Side-chain swaps in a nanobody against an anti-sigma factor antagonist

The target, an anti-sigma factor antagonist from Bacillota: MPVTMQTAGRTMTAKLSGELDHHHTQKLREEIDRSVLKERPGRLVLDFGGVEFMDSSGIGLVLGRYRLMQELEGRLTLQAMPPHIRRVMRVAGIANLEIDEEESRI

The starting nanobody (VHH): QVQLVESGGGLVQAGGSLRLSCAASGFTVRGSFLGWYRQAPGKQRELVAAIFDDGDTFYADFVEGRFTISRGNAKNTVYLQMNSLSVEDTAVYYCATLRLVSRRNLEIYWGQGTQVTVSS

This is the structural model for those sequences.
């Protein structure tokens, strides 16, 4: 699935949609990383609002981007996670990392 | 049925090494997420290391290059090689995987844990 990249000031948002699985995440990682390394934002937001399905590749997407943002001395925010995804992410270990979580805008 | 069985824990002196094993059944470790976690008494369970479906790895900052996660595909087993251990590494170590139970339910499965105790 394609990712929509948006930049506002020092914040870059990657809007994810559809299926985050083994077949789709490789390309997503490359597109996000290319944009992040070009723009070097202070904050990367991964927006899950359009995500319908996620397997363990989604955990790798998050942890890989966490490592990247740590290297750039920036912050990672996970936004709009559906409840079932948020539960799995927190149990998988993101609760113990310096990763911000935000709800969808009201 | 998914099962994970950890082994290789025990008592070790500070500065020593241990190799933990996680034998998997009910699924293939090749192409799967597997992670090692630890929990010290009174603390939350925390991620130590993970290996992803594509073979990429992640290590928590406290690992500081001392641990290595790997897969033994022929034995359907995931390993954690732990070197330069210190008393702060004392914990129960758990292996975990993520499995789809339905189109919208991704669930985490845990092993029983293996105790690692580091003495000074």

Numbering runs sequentially along each chain, not by an antibody scheme. The site spans target helices bearing S56, I59, L63, V88 and V91, along with loop residues such as F53, M54 and D55. The binder's CDR1 meets target S56, its CDR2 lies over G60 and L63, and its CDR3 reaches from F53 to V91. All structures and outcomes here come from computation, not experiment.

Binder F33 in CDR1 rests on target S56, and binder D56 in CDR2 forms a salt bridge with target R67. What do F33I and D56E do together?

Prediction: The candidate ranks lower than the start. No reliable pose emerges, so contacts cannot show which swap is responsible.

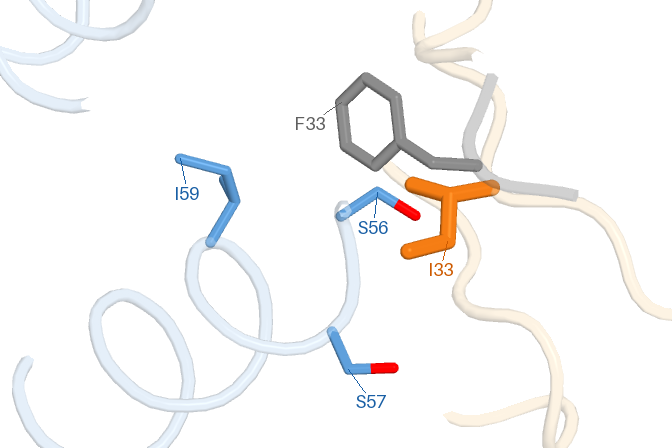
F33I near target S56, S57 and I59, with the old side chain gray, the new one orange and target residues blue. These views use one predicted model apiece and draw its polar contacts as dashes; some don't hold up in repeat predictions, and the text doesn't count them.

What if F33L, at that same S56 contact, accompanies L106S, which replaces a CDR3 leucine lying against target M54, D55 and V88?

Prediction: The pair is predicted to impair binding. Its placement is uncertain, though losing nonpolar surface at either position could be the cause.

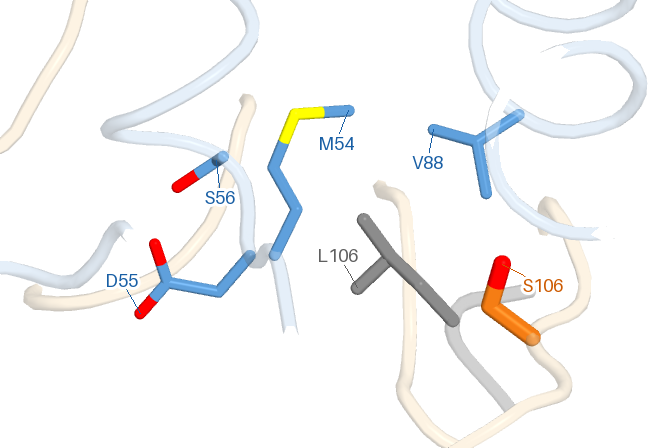
L106S beside target M54, D55, S56 and V88.

Binder F58 in CDR2 sits against target L63, Y66 and L97, while R103 in CDR3 grazes target F53. How do F58Y and R103D fare?

Prediction: They rank far lower, with no dependable pose. An added hydroxyl among nonpolar neighbours or the charge reversal could be to blame.

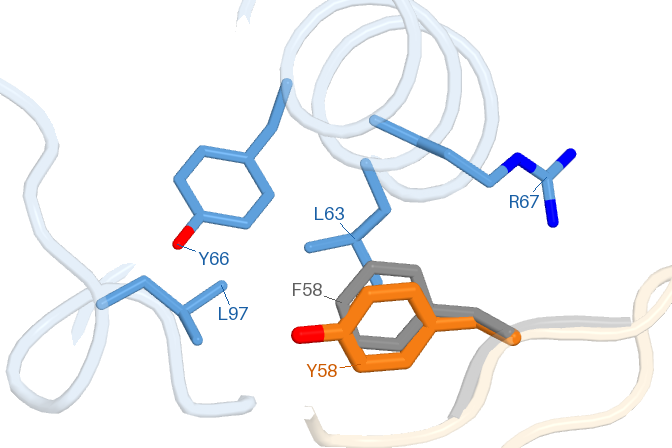
F58Y laid onto the earlier design's pose, with target L63, Y66, R67 and L97.

Binder I108 in CDR3 touches target V91. What comes of I108M?

Prediction: The ranking is about the same, and the start is retained. Methionine reaches target A92 as well as V91, and binder N105 hydrogen-bonds to target R87, but binder D56 and T57 lose their links to target R67. Gains and losses may cancel.

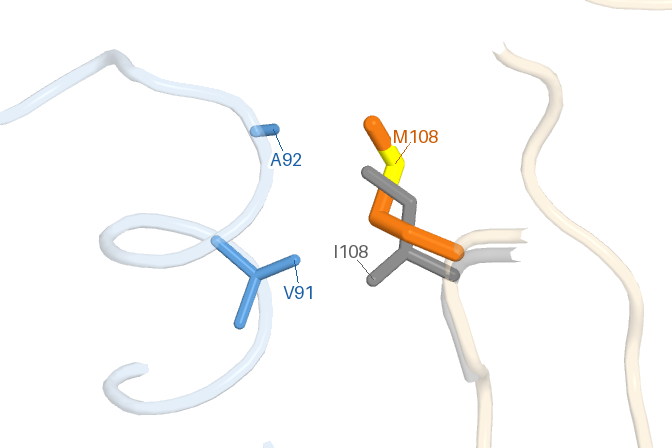
I108M with target V91 and A92.

Binder R104 in CDR3 hydrogen-bonds through its backbone to target H84. What happens with R104G plus I108L at the V91 contact?

Prediction: This candidate is far inferior by the score and cannot be placed reliably. Glycine may loosen the loop, but its effect cannot be separated from the leucine's.

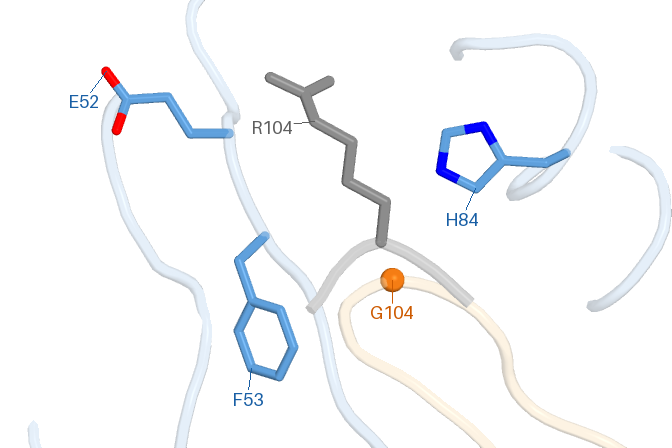
R104G near target E52, F53 and H84.

Binder D53 in CDR2 hydrogen-bonds to target H22 and S57, and binder F33 leans on target S56. What follows from F33S with D53S?

Prediction: The candidate ranks about level with the start, which stays. Binder S33 hydrogen-bonds to target S56 and binder S53 to target S57, while binder D56 moves its salt bridge from target R67 to R29. The new polar contacts may offset those given up.

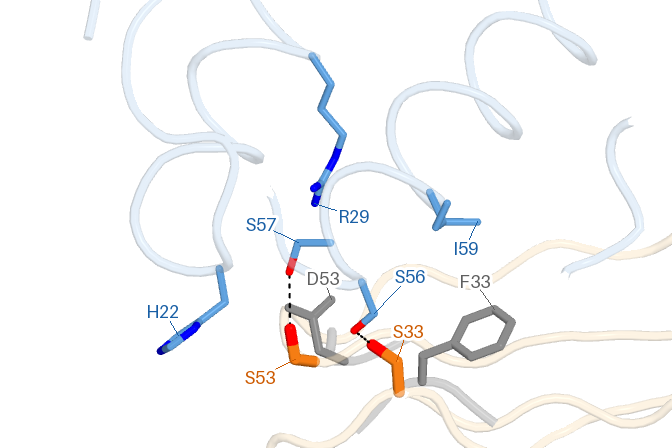
D53S and F33S with target H22, R29, S56, S57 and I59.

Suppose D53S, at the H22 and S57 contacts, is paired instead with L106W, where leucine meets target M54, D55 and V88. What then?

Prediction: The modelled interface improves greatly, and this becomes the best design so far. W106 keeps the leucine's partners and adds target S56 and I59, while S53 only brushes target S57. Binder D56 and T57 let go of target R67. The broad indole plausibly fills the space between loop and helices better, although neither swap is tested alone.

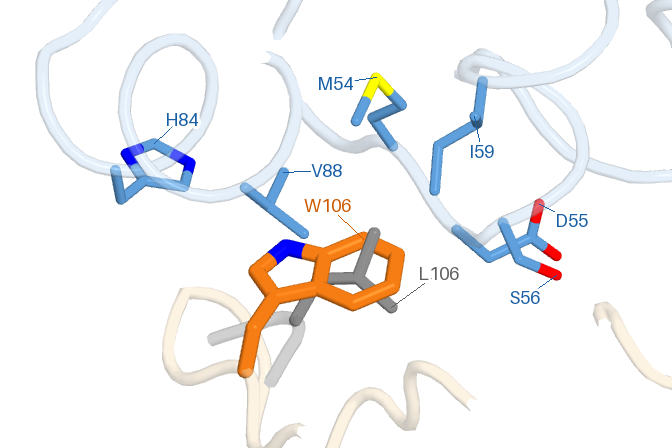
L106W among target M54, D55, S56, I59, H84 and V88.

With S53 and W106 carried forward, binder L100 in CDR3 lies on target F53 and D55. How does L100V compare?

Prediction: It ranks lower. Valine keeps both partners, but binder L98 loses target V88, so the shorter, branched side chain may shift how the loop sits.

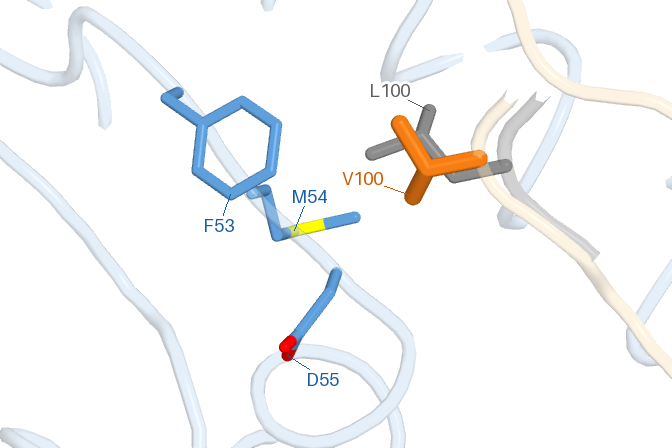
L100V beside target F53, M54 and D55.

What does F58I do, replacing the binder ring that meets target L63, Y66 and L97?

Prediction: The modelled interface deteriorates. Isoleucine touches target L63, G93 and L97 but misses Y66, and the hydrogen bond from framework Y37 moves from the backbone of target A92 to that of V91. The ring probably helps seat the binder.

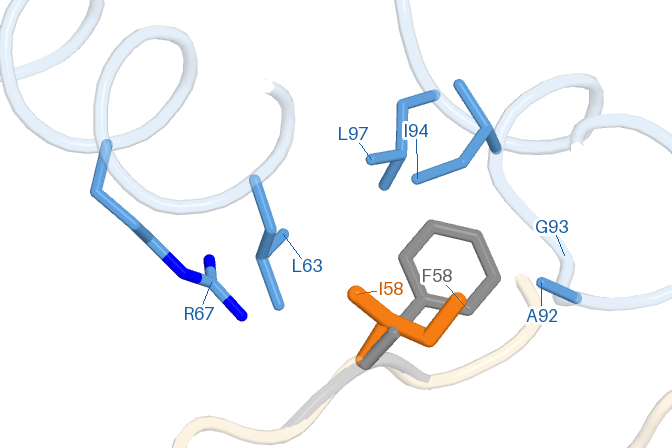
F58I with target L63, R67, G93 and L97, the old binder laid onto the new pose.

Binder F52 in CDR2 covers target G60 and L63. What is the effect of F52Y?

Prediction: The swap is predicted to impair binding. Tyrosine keeps both contacts and even hydrogen-bonds to the backbone of target G64. The contacts do not explain the decline; perhaps stripping water from the hydroxyl costs more than the bond returns.

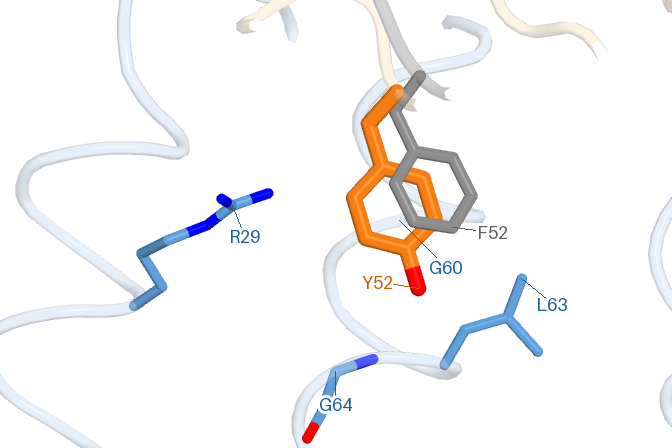
F52Y near target R29, G60, L63 and G64.

Binder I108 still rests against target V91. How does I108Q fare?

Prediction: It ranks higher and joins S53 and W106 in the best design so far. Glutamine keeps the V91 contact, binder L98 also reaches V91, binder F58 meets target R67, and framework D61 hydrogen-bonds to target Q70. Since glutamine gains no partner itself, the benefit may come from a small resettling of the interface.

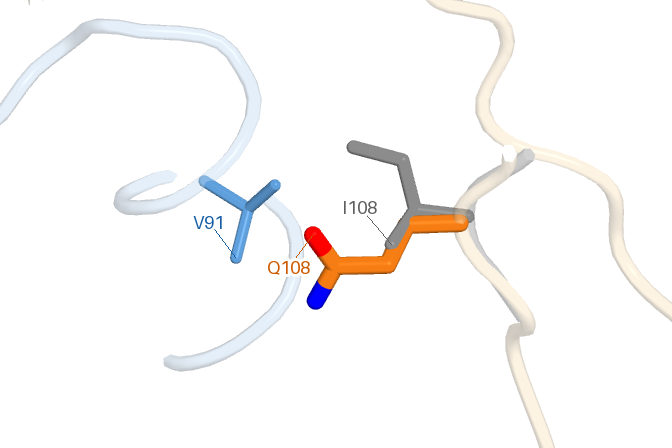
I108Q beside target V91.

Binder F33 now lies on target I59, and W106 spans target M54, D55, S56, I59 and V88. What about F33G with W106F?

Prediction: The pair ranks far lower. G33 makes a backbone hydrogen bond to target S56, while F106 touches only target V88 and V91. Shrinking both side chains probably leaves the centre of the site underfilled.

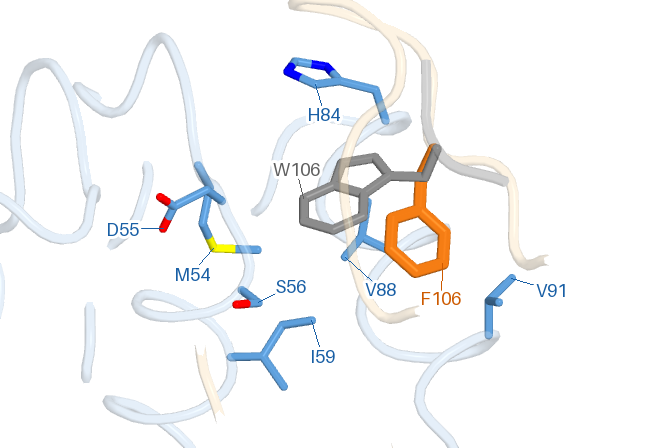
W106F among target M54, D55, S56, I59, V88 and V91.

What if F33M alone replaces the binder ring on target I59?

Prediction: The result is inferior by the score. Methionine touches target S56 and I59, and binder S53 gains hydrogen bonding to S56, but binder F58 loses target R67. A flexible chain may support this arrangement less well than a rigid ring.

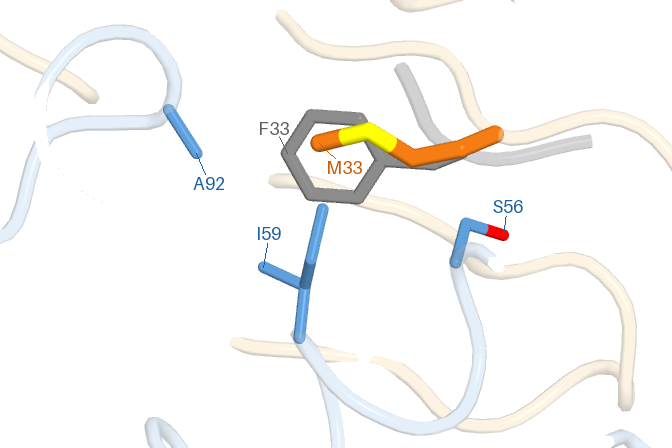
F33M with target S56, I59 and A92.

Binder D56 now has no lasting target partner. What happens when D56E accompanies F33M at the I59 contact?

Prediction: This candidate also ranks lower than the best design so far. E56 forms salt bridges with target R29 and R65, while M33 touches S56 rather than I59. Binder F58 loses target R67 and binder D61 its bond to target Q70, suggesting that the new charge pairs do not repay the losses.

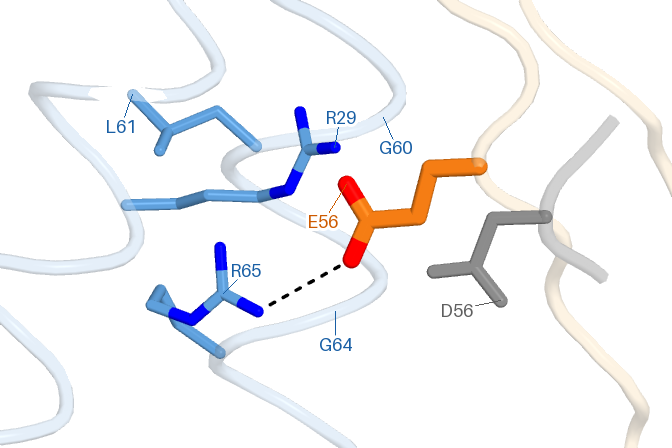
D56E near target R29, G60, L61, G64 and R65.

Binder S53 skims target S56 and S57, and F58 nestles against target L63, Y66, R67 and L97. What do S53Q and F58M bring?

Prediction: Together they are predicted to impair binding. Q53 hydrogen-bonds to target S57, including its backbone, and M58 keeps the ring's partners except R67. Losing the flat ring may outweigh the polar gain, though either swap could be responsible.

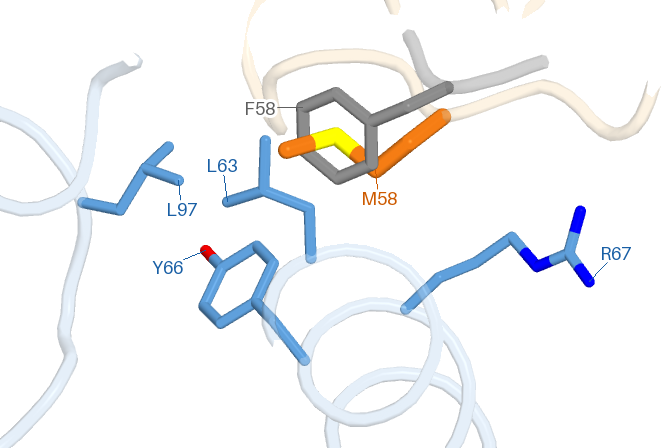
F58M with target L63, Y66, R67 and L97.

In CDR1, binder G31 makes no consistent target contact, while F33 touches target I59. How do G31Q and F33T compare?

Prediction: They are far inferior by the score, and no trustworthy pose results. Replacing glycine might strain the loop, or threonine might be too small to stand in for the ring.

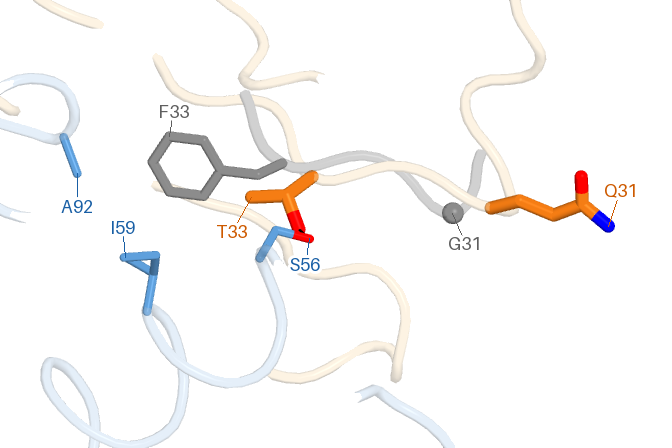
F33T and G31Q near target S56, I59 and A92.

With Q108 now present, binder F52 still covers target G60 and L63. What does F52Y do in this setting?

Prediction: It ranks far lower. Tyrosine meets the same residues, this time without a bond to target G64. The contacts leave the drop unexplained, though an unpaired hydroxyl would fit the larger penalty.

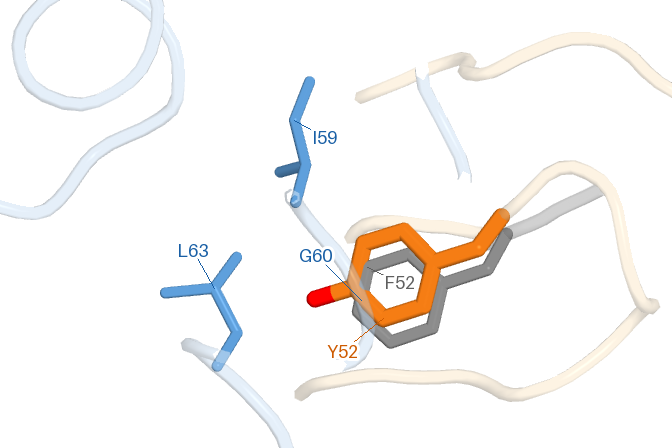
F52Y beside target I59, G60 and L63.

Binder L98 in CDR3 sits among target I59, V88, V91 and A92, and Q108 touches V91. What comes of L98Y with Q108L?

Prediction: The modelled interface deteriorates sharply. Both positions keep their partners, and Y98 adds hydrogen bonds to the backbone of target V91 and A92, but binder W106 loses target I59. Tyrosine may crowd the tryptophan, although the leucine could also contribute.

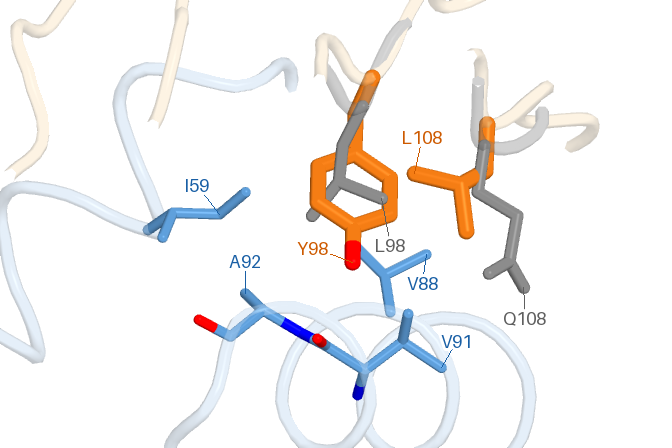
L98Y and Q108L with target I59, V88, V91 and A92.

How does F33S fare on its own, replacing the binder ring against target I59?

Prediction: It ranks far lower. Serine hydrogen-bonds to target S56, but binder W106 loses target I59, L98 loses target V88, and D61 loses its bond to target Q70. Serine was tolerated alongside D53S before W106 and Q108 arrived, so the ring may matter especially as a brace for the newer packing.

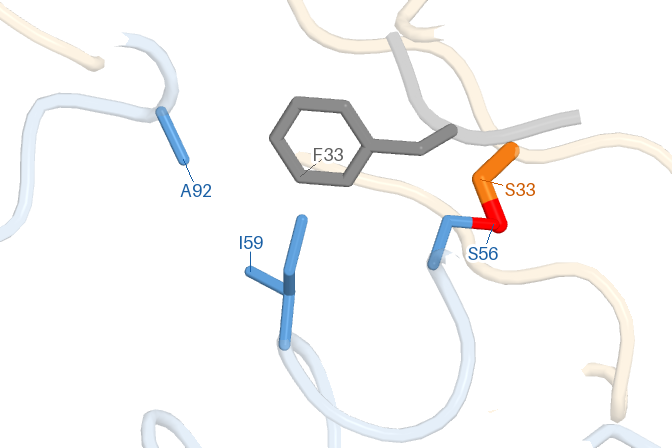
F33S near target S56, I59 and A92.

The best design overall carries D53S, L106W and I108Q, and ranks far higher than the start: QVQLVESGGGLVQAGGSLRLSCAASGFTVRGSFLGWYRQAPGKQRELVAAIFSDGDTFYADFVEGRFTISRGNAKNTVYLQMNSLSVEDTAVYYCATLRLVSRRNWEQYWGQGTQVTVSS

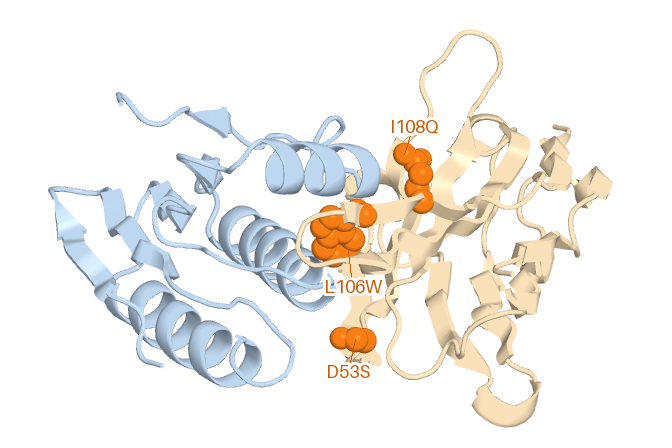
The whole final complex, with the target pale blue, the binder pale orange and side chains that differ from the start as orange spheres.

For this target, the predictions favor a closely fitted, largely nonpolar core. In the confidently modelled final interface, binder W106 spans target M54, D55, S56, I59 and V88, flanked by leucines at 98 and 100. Phenylalanine is favored at binder 33 against target I59, at 52 over G60 and L63, and at 58 against L63, Y66, R67 and L97.

Around that core, the predictions favor glutamine at binder 108 and accept a small serine at 53, whose contribution is not separated from that of W106. Binder D54 pairs with target R29, binder D61 with target R67 and Q70, and binder Y37 bonds to the backbone of target A92.

The predictions argue against replacing the rings at 33 and 58, adding a hydroxyl at 52 or shortening L100. Paired swaps also cast doubt on a smaller residue at 106 or a bulkier one at 98. Extra hydrogen bonds and salt bridges are not enough to improve predicted binding when the packing around them is disturbed.